Side-chain edits in an antibody Fv against a Streptomyces carrier domain-containing protein

The binder covers a largely helical face of a carrier domain-containing protein from Streptomyces, where acidic side chains lie beside a hydrophobic patch and stretches of exposed backbone. All structures and binding changes described here are computed predictions, not measurements.

Target sequence: MNIREEVVTVLRGIGFRDDELTDGTVLAADLGIDSTELVEIVVALEQHFGIRVDMDEEGAFRTFGDLVACADRLMSVREG

Starting Fv: VH: QVQLQQSGPELEKPGASVKISCKASGYTYTFYRVNWVKQSHGKSLEWIGLISTLFDVTSYNQKFRGKATLTVDKSSSTAYMDLLSLTSEDSAVYFCARFGFGRKARIYWGSGTPVTVSS VL: DIELTQSPAIMSASPGEKVTMTCSASSSDIYIHWYQQKSGTSPKRWIYDTSNLASGVPGRFSGSGSGNSYSLTISSVEAEDDATYYCQQHVDYTWTFGSGTKVEIK

Predicted structure:
């Protein structure tokens, strides 16, 4: 499983283009994602991967790379 | 091409209810929010509320709580607004707008549904 | 709730004039969008995220501002700019529109 490609797949389904999704892409400043949209994106990732994200424990998701890193970590724990 | 088809004009009596529909065709994303906007003749735009298709979460302008009820049928890509207990003050054009996420998302407006409440 | 106050409510301009309209927000640190609406039509997104022109918007339009104060400027108005302009913002499931500035081109 390529975690990054699966996260891109989820975000593509929400309407983002692949070329605007890099590890340094700032979710709020670059994509204009607000806090309620971020919560909904996180829920979409939970459903896609079959994981549970505790947003209080994970801290702030500032970049696209943060979303990928979170999914990668939680999938390793879940499967490992 | 994405099209938002709103239901046709409504002529109603005071005290009646009306259900306005907003159907998307050619829609390309799996998640979206639908907003509803009122514009009385010659007046400014007034936000009524939104519904999020992921959670079926609704958020209303307090002015419209008890007046408007928002629902969505995801399988038909159709959003609905019920207006209850109509008065002449409800006479307006009602727009739906469907948005993707973020500031680069495409924004699609319906053509508007006129509602006239006889006095 | 956030309030958006637009000024002026109505303005007239001759072709070639520079016009500026303002949108004051009751809260800071928000994104302001601007919509153009011509009579009998749906609103169109004109400027998004304070200063970015929507696709197809002429370069004579610009947006600026921060905190509680935002503006839309037309550097040299043309007849086609005759419309009402609304500022709008959304935060956490809430949308707010300003009352609009009607621009009449003589």
């Amino acid at each position: 499983m390529n975690i990054r490609e699966e996260v891109v797949t989820v975000l593509r389904g929400i309407g983002f283009r692949d070329d605007e999704l890099t590890d340094g892409t700032v979710l709020a400043a670059d994509l204009g994602i607000d806090s309620t949209e971020l919560v909904e994106i996180v829920v979409a990732l939970e459903q896609h991967f079959g994981i549970r994200v505790d947003m209080d424990e994970e801290g702030a998701f500032r970049t696209f790379g943060d979303l990928v890193a979170c999914a990668d970590r939680l999938m390793s724990v879940r499967e490992g | 091409q994405v099209q938002l088809q709103q239901s046709g004009p409504e002529l109603e009596k005071p005290g009646a209810s009306v259900k306005i529909s907003c159907k998307a065709s050619g829609y390309t994303y799996t998640f979206y929010r639908v907003n509803w906007v009122k514009q009385s003749h010659g007046k400014s735009l007034e936000w009524i509320g939104l519904i999020s298709t992921l959670f079926d979460v609704t958020s209303y302008n307090q002015k419209f709580r008890g007046k408007a009820t928002l629902t969505v049928d995801k399988s038909s890509s159709t959003a609905y607004m019920d207006l209850l207990s109509l008065t002449s003050e409800d006479s307006a054009v009602y727009f739906c707008a469907r948005f993707g996420f973020g500031r680069k998302a495409r924004i699609y407006w319906g053509s508007g549904t006129p509602v006239t409440v006889s006095s | 709730d956030i309030e958006l106050t637009q000024s002026p409510a109505i303005m007239s301009a001759s072709p070639g004039e520079k016009v500026t309209m303002t949108c004051s927000a009751s809260s800071s640190d928000i994104y302001i969008h601007w919509y153009q609406q011509k009579s009998g039509t749906s609103p169109k997104r004109w400027i998004y995220d304070t200063s970015n022109l929507a696709s197809g918007v002429p370069g004579r339009f610009s947006g600026s501002g921060s905190g509680n104060s935002y503006s839309l400027t037309i550097s040299s108005v043309e007849a086609e700019d005759d419309a009402t302009y609304y500022c709008q913002q959304h935060v956490d499931y809430t949308w707010t529109f300003g009352s609009g500035t009607k621009v009449e081109i003589k």

Binder residues carry the prefix H: (heavy chain) or L: (light chain), and target residues have no prefix. Numbering runs sequentially along each chain and follows no antibody scheme.

(1) The first mutant changes F to L at position H:55 in CDR-H2, where the phenylalanine rests against E40 and V43. After this edit, the binder is predicted to bind more tightly than the starting design. The leucine touches the same residues, while H:Y29 loses its contact with I14 and H:T30 its backbone hydrogen bond to G13. A smaller side chain may fit this helix better, although the contacts do not explain the gain. This mutant becomes the running best.

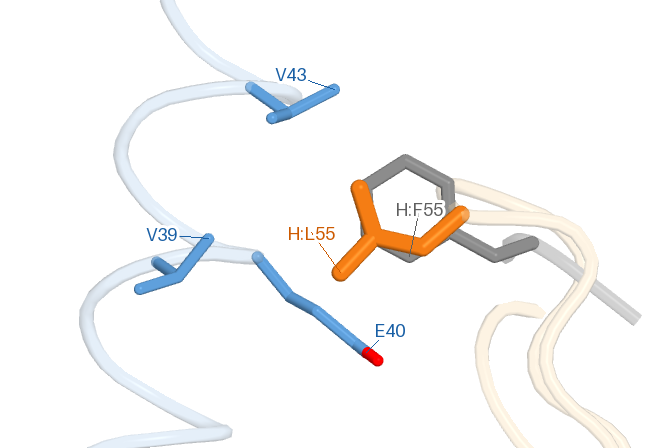
F to L at position H:55 beside V39, E40 and V43, with the old side chain gray, the new one orange and target residues blue. Here and below, any dashes link polar atoms that lie close in one sampled model; the text counts only contacts that most of the models share.

(2) This mutant combines R to Y at position H:33 in CDR-H1 with F to V at position H:101 in CDR-H3. The arginine hydrogen-bonds to T36, touches E37 and forms a salt bridge with E40. The phenylalanine lies among I14, F16, E37, E40 and I41 and shares a backbone hydrogen bond with I14. With these edits installed, the binder is predicted to be far inferior to the running best. No reliable complex emerges. Lost charge pairing, lost hydrophobic bulk or both could be responsible, and neither edit is kept.

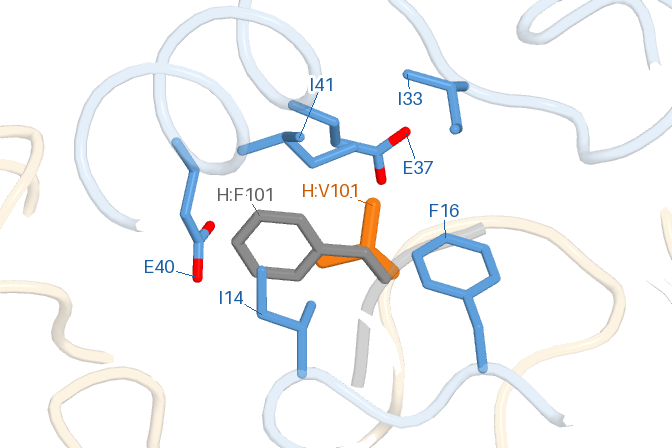
F to V at position H:101, with I14, F16, I33, E37, E40 and I41.

(3) The edits are Y to F at position H:29, which touches G13, and R to N at position H:33, which engages T36, E37 and E40. What the pair does is sharply reduce predicted binding, and it is discarded. The binder's placement becomes uncertain. Asparagine is short and neutral, so loss of the E40 salt bridge is a plausible cause.

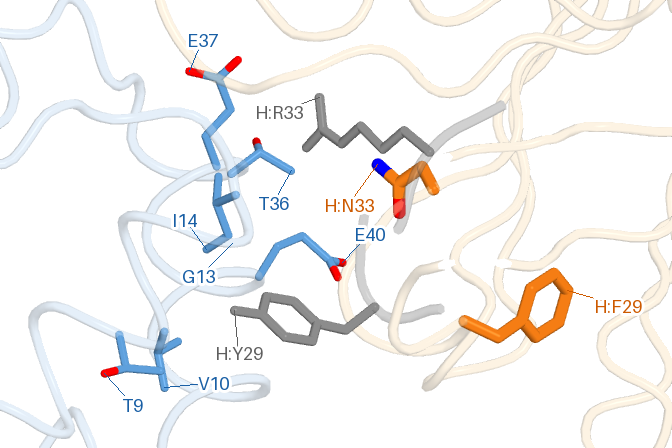
R to N at position H:33 and Y to F at position H:29, with T9, V10, G13, I14, T36, E37 and E40.

(4) This mutant carries Y to L at position H:32, G to Y at position H:102 and K to H at position H:104. The tyrosine contacts I14, the glycine backbone hydrogen-bonds to E37, and the lysine pairs with E20. After these edits, the binder is expected to bind much more loosely, so the running best stands. No dependable binding mode is found. A ring in place of glycine may crowd the loop against the target, and histidine is a poor substitute for lysine's charge, but the effects cannot be separated.

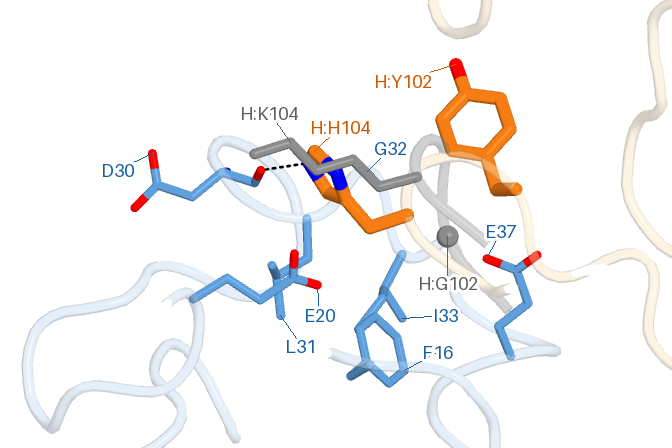
K to H at position H:104 and G to Y at position H:102, with F16, E20, D30, L31, G32, I33 and E37.

(5) The single edit is F to L at position H:101, whose ring contacts I14, F16, E37, E40 and I41. With leucine installed, the binder is expected to prove about equivalent, and the edit is not adopted. Leucine retains I14, E37 and I41 but gives up F16, E40 and the backbone bond to I14, while H:T30 regains its bond to G13. The site apparently does not require an aromatic ring.

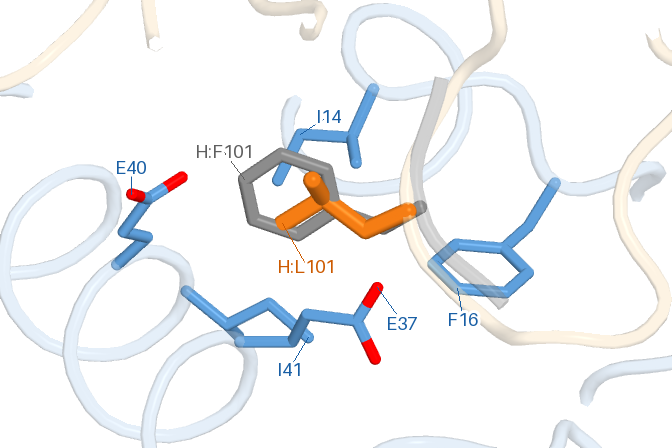
F to L at position H:101, with I14, F16, E37, E40 and I41.

(6) Here Y to H at position H:29 accompanies R to S at position H:33. The tyrosine lies against G13, and the arginine reaches T36, E37 and E40. The predicted effect is a large loss of binding, and both edits are dropped. The complex cannot be modelled with confidence. Serine offers the glutamates neither reach nor charge, which again suggests a need for the arginine, though the histidine may contribute.

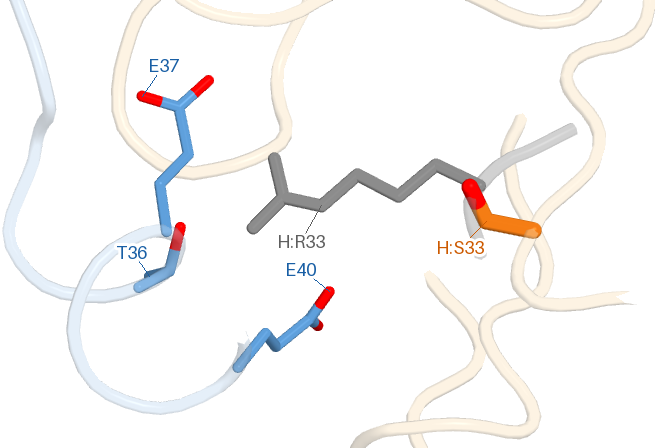
R to S at position H:33, with T36, E37 and E40, the mutant laid onto the earlier design's pose.

(7) The edits are Y to F at position H:27, which has no stable target contact, and F to R at position H:101, which sits in the patch around I14, F16 and I41. After both, the binder is predicted to bind far more loosely, and neither is retained. Its position on the target is unresolved. The cost of burying a charge among hydrophobic residues is the likelier cause, even with E37 and E40 nearby.

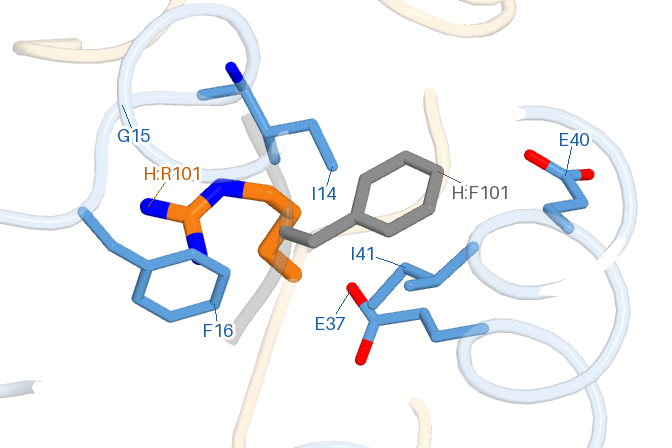
F to R at position H:101, with I14, G15, F16, E37, E40 and I41.

(8) This mutant has Y to F at position H:29, Y to R at position H:32 and S to T at position H:52. The tyrosines touch G13 and I14, respectively, and the serine hydrogen-bonds to E40. With all three installed, the binder is predicted to be roughly equivalent, leaving the running best unchanged. H:F29 makes no lasting contact, H:R32 only grazes I14, and H:T52 meets E40 without the hydrogen bond. These positions seem fairly tolerant, which points to the arginine edit as the main liability in mutant 3.

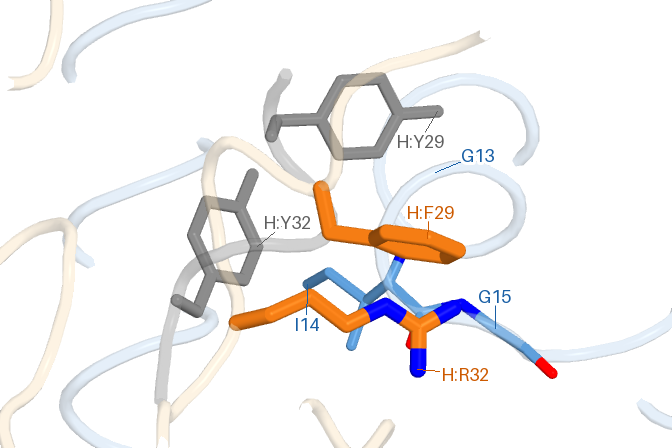
Y to F at position H:29 and Y to R at position H:32, with G13, I14 and G15, the old binder laid onto the new pose.

(9) Three CDR-H1 edits come together: Y to V at position H:27, Y to V at position H:32 and R to T at position H:33. H:Y27 has no regular partner, H:Y32 touches I14, and H:R33 engages T36, E37 and E40. What the set does is greatly reduce computed binding, and it is set aside. No trustworthy pose results. Removing the positive charge beside the glutamates probably matters, and the smaller side chain next to I14 may add to the loss.

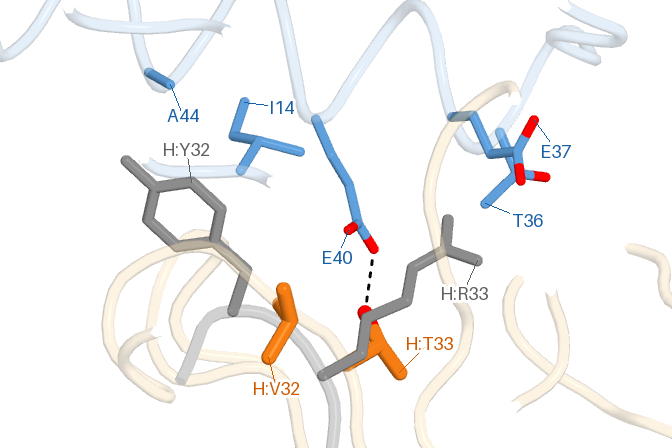
R to T at position H:33 and Y to V at position H:32, with I14, T36, E37, E40 and A44.

(10) The only edit is S to H at position H:52, where serine hydrogen-bonds to E40. After it, the binder is expected to bind more loosely, so serine stays. Histidine keeps the hydrogen bond and also presses against E40. H:R33 gains a salt bridge to E37 but loses its bond to T36, and H:L54 loses contact with E40. The larger ring appears to disturb its neighbours around this glutamate.

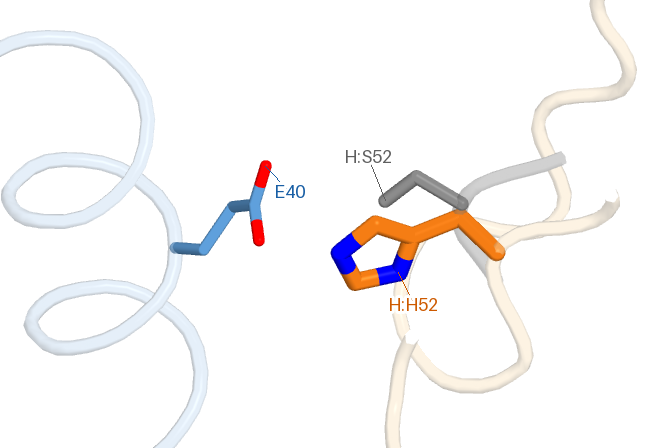
S to H at position H:52, beside E40.

(11) This mutant pairs F to Y at position H:31 with A to Q at position H:105. Neither old residue contacts the target consistently in the running best. With the pair installed, the binder is expected to prove superior, and it becomes the running best. H:Y31 lies against G13 and I14 and forms a backbone hydrogen bond with G13, while H:Q105 bonds to the G15 backbone. H:T30 also bonds to G13, and H:R33 adds a salt bridge to E37. The gain plausibly comes from engaging exposed backbone where the target helix ends, though neither edit can be credited alone.

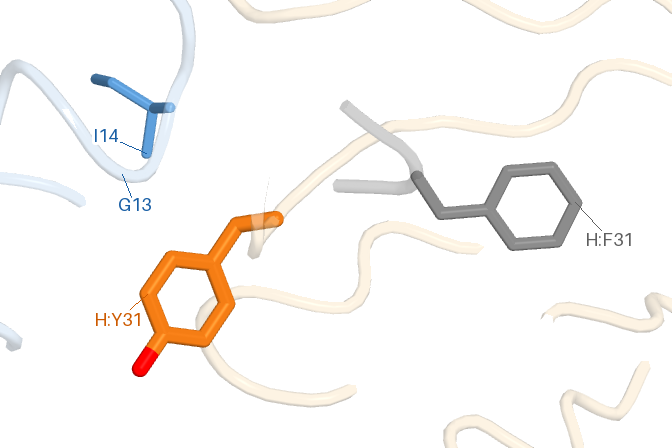
F to Y at position H:31, with G13 and I14, the old binder laid onto the new pose.

(12) The edits are R to K at position H:33, L to Y at position H:55 and D to A at position L:92 in CDR-L3. The arginine bridges E37 and E40, the leucine covers E40, V43 and A44, and the aspartate touches T36. Their combined effect is to reduce predicted binding, and none is carried forward. Lysine pairs only with E37, tyrosine retains only V43, and alanine just brushes T36. A lysine amine may be unable to span both glutamates as arginine's broad guanidinium group does. A ring at H:55 may also carry a cost, as mutant 1 suggests.

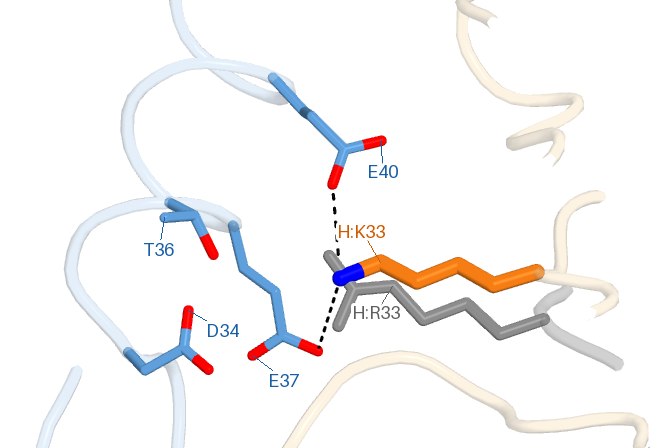
R to K at position H:33, with D34, T36, E37 and E40.

(13) This mutant combines L to I at position H:54, F to L at position H:101 and V to N at position L:91. H:L54 contacts I14, E40, I41 and A44, H:F101 contacts I14, E37 and E40, and L:V91 has no stable partner. After these edits, the binder is predicted to bind more tightly, and all three enter the running best. H:I54 rests on E40 and V43, H:L101 rests on I14 and E37, and L:N91 lightly touches D34. New contacts join H:Y29 to I14, H:Y31 to A44 and H:Q105 to F16. Since the H:101 edit alone makes little difference in mutant 5, the gain may reflect the other edits or a joint resettling of the loops.

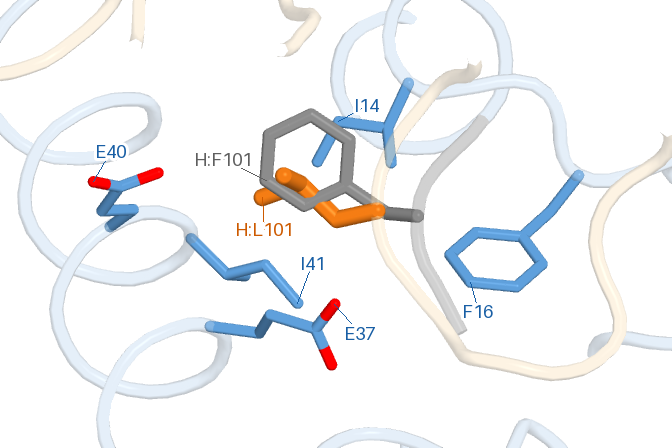
F to L at position H:101, shown with I14, F16, E37, E40 and I41.

(14) The edits are Y to D at position H:27, Y to F at position H:31 and R to Y at position H:33. H:Y27 makes no persistent contact, H:Y31 covers G13, I14 and A44, and H:R33 bonds to T36 and both glutamates. With these installed, the binder is predicted to be far inferior, and the running best holds. No well-defined complex is obtained. Loss of the arginine is again the simplest explanation, although the added negative charge and the missing hydroxyl at H:31 could contribute.

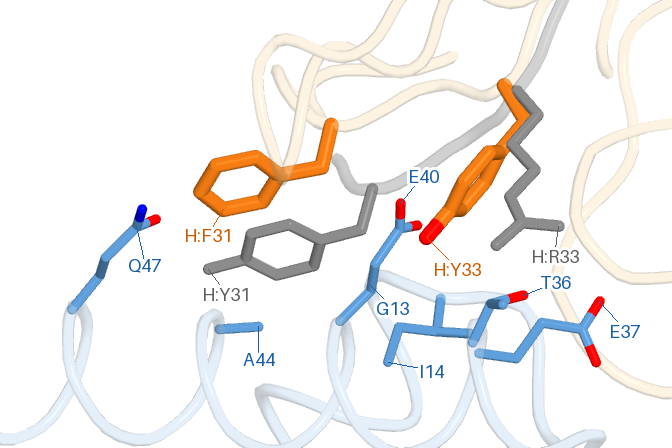
Y to F at position H:31 and R to Y at position H:33, with G13, I14, T36, E37, E40, A44 and Q47, the mutant laid onto the earlier design's pose.

(15) This mutant carries Y to S at position H:31, L to F at position H:55 and G to A at position H:102. The tyrosine covers G13, I14 and A44, the leucine touches E40 and V43, and the glycine backbone bonds to E37. What these edits do is cut predicted binding severely, and they are discarded. The binder finds no convincing placement. Serine removes a broad packing surface, phenylalanine reverses the first edit, and even a methyl group may crowd H:102, so the loss may have several causes.

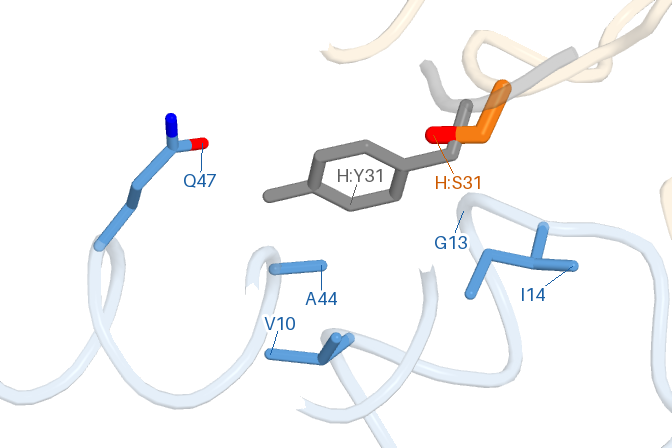
Y to S at position H:31, with V10, G13, I14, A44 and Q47.

(16) Here Y to F at position H:29 accompanies D to G at position L:92. The tyrosine touches I14 and G15. The aspartate touches T36 and has a backbone hydrogen bond with D34, but also holds its negative charge near that of D34. After the two edits, the binder is expected to bind more tightly and becomes the running best. H:F29 has no stable contact, and L:G92 only skims D34 and T36. H:Y31 reaches V10 and H:Y32 bonds to the backbone of G13 and I14, while H:T30 and H:Y31 lose their backbone bonds to G13. Relief of charge repulsion, the rearranged CDR-H1 or both may account for the gain.

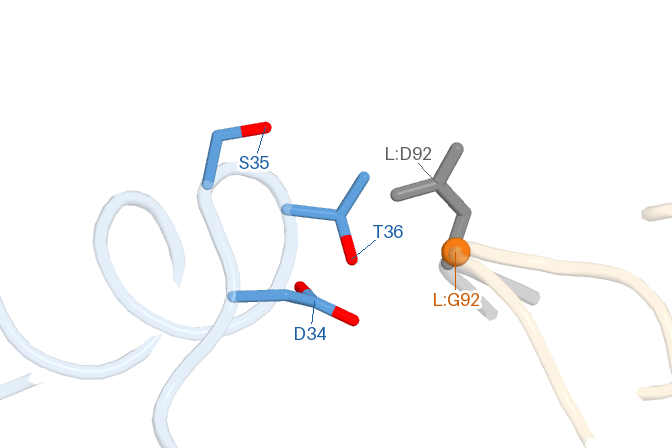
D to G at position L:92, with D34, S35 and T36.

(17) The edits are T to A at position H:58, F to S at position H:99 and I to V at position H:107. Only the phenylalanine reaches the target, making marginal contact with E37. With the three installed, the binder is expected to prove superior, and all are kept. None of the new residues contacts the target steadily. H:R33 forms a salt bridge to E37 while losing some packing against E40, and H:L101 gains I41. Direct contacts do not explain the result, but smaller supporting residues may let the loops settle differently.

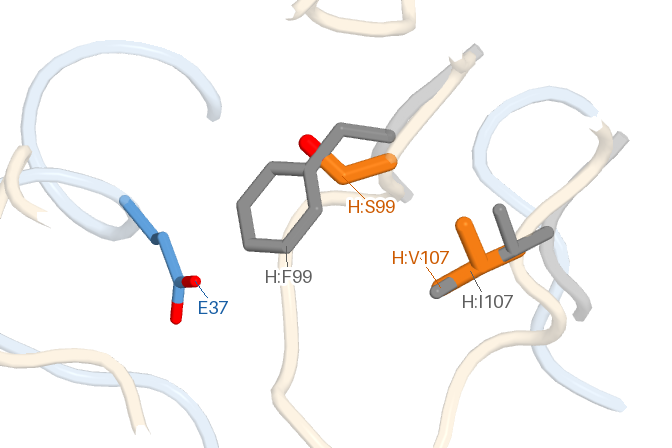
F to S at position H:99 and I to V at position H:107, with E37.

(18) This mutant changes Y to R at position H:31, where the ring covers V10, G13, I14 and A44. What the edit does is reduce predicted binding, so tyrosine stays. Arginine keeps G13 and I14 and hydrogen-bonds to Q47, but leaves V10 and A44. H:I54 trades packing against Q47 for a backbone hydrogen bond, and H:K104 bonds to the A29 backbone, while H:Y32 loses its bond to G13 and H:L101 loses I41. The new polar contacts apparently fail to offset the lost hydrophobic packing.

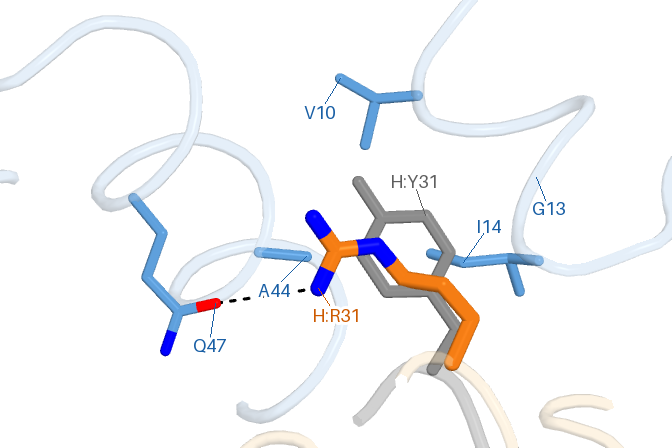
Y to R at position H:31, with V10, G13, I14, A44 and Q47.

The best design overall is mutant 17, which accumulates the edits of mutants 1, 11, 13, 16 and 17. It is predicted to bind far better than the starting Fv, and its interface is modelled with confidence.

Final Fv: VH: QVQLQQSGPELEKPGASVKISCKASGYTFTYYRVNWVKQSHGKSLEWIGLISTILDVASYNQKFRGKATLTVDKSSSTAYMDLLSLTSEDSAVYFCARSGLGRKQRVYWGSGTPVTVSS VL: DIELTQSPAIMSASPGEKVTMTCSASSSDIYIHWYQQKSGTSPKRWIYDTSNLASGVPGRFSGSGSGNSYSLTISSVEAEDDATYYCQQHNGYTWTFGSGTKVEIK

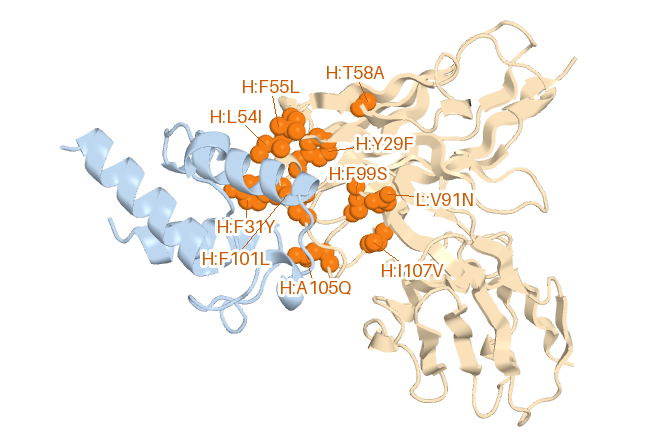
The whole final complex, with the target pale blue, the binder pale orange and side chains that differ from the start as orange spheres.

The predictions favor a binder that meets E37 and E40 with arginine at H:33. Every mutant lacking it has weaker predicted binding, with the smallest loss in the lysine mutant, although each carries other edits too. Beside this charged anchor, the patch around I14 and I41 suits a large hydrophobic residue at H:101, either leucine or phenylalanine. Tyrosine at H:31 covers V10, G13, I14 and A44. Along the helix bearing E40 and V43, the favored residues are aliphatic at H:54 and H:55 and small at H:52. Hydrogen bonds complete the interface, from H:Y32 and H:Q105 to the backbone around I14 and from the backbone of H:G102 to E37.

The predictions disfavor arginine at H:31, histidine at H:52 and an aromatic ring at H:55. On the less direct evidence of combined edits, they also disfavor a neutral residue at H:33, arginine at H:101, replacement of the glycine at H:102 and an acidic side chain at L:92 next to D34. Although this surface is acidic, positive charge is favored where it pairs directly with the carboxylates, and the neighbouring hydrophobic patch is better met with uncharged side chains.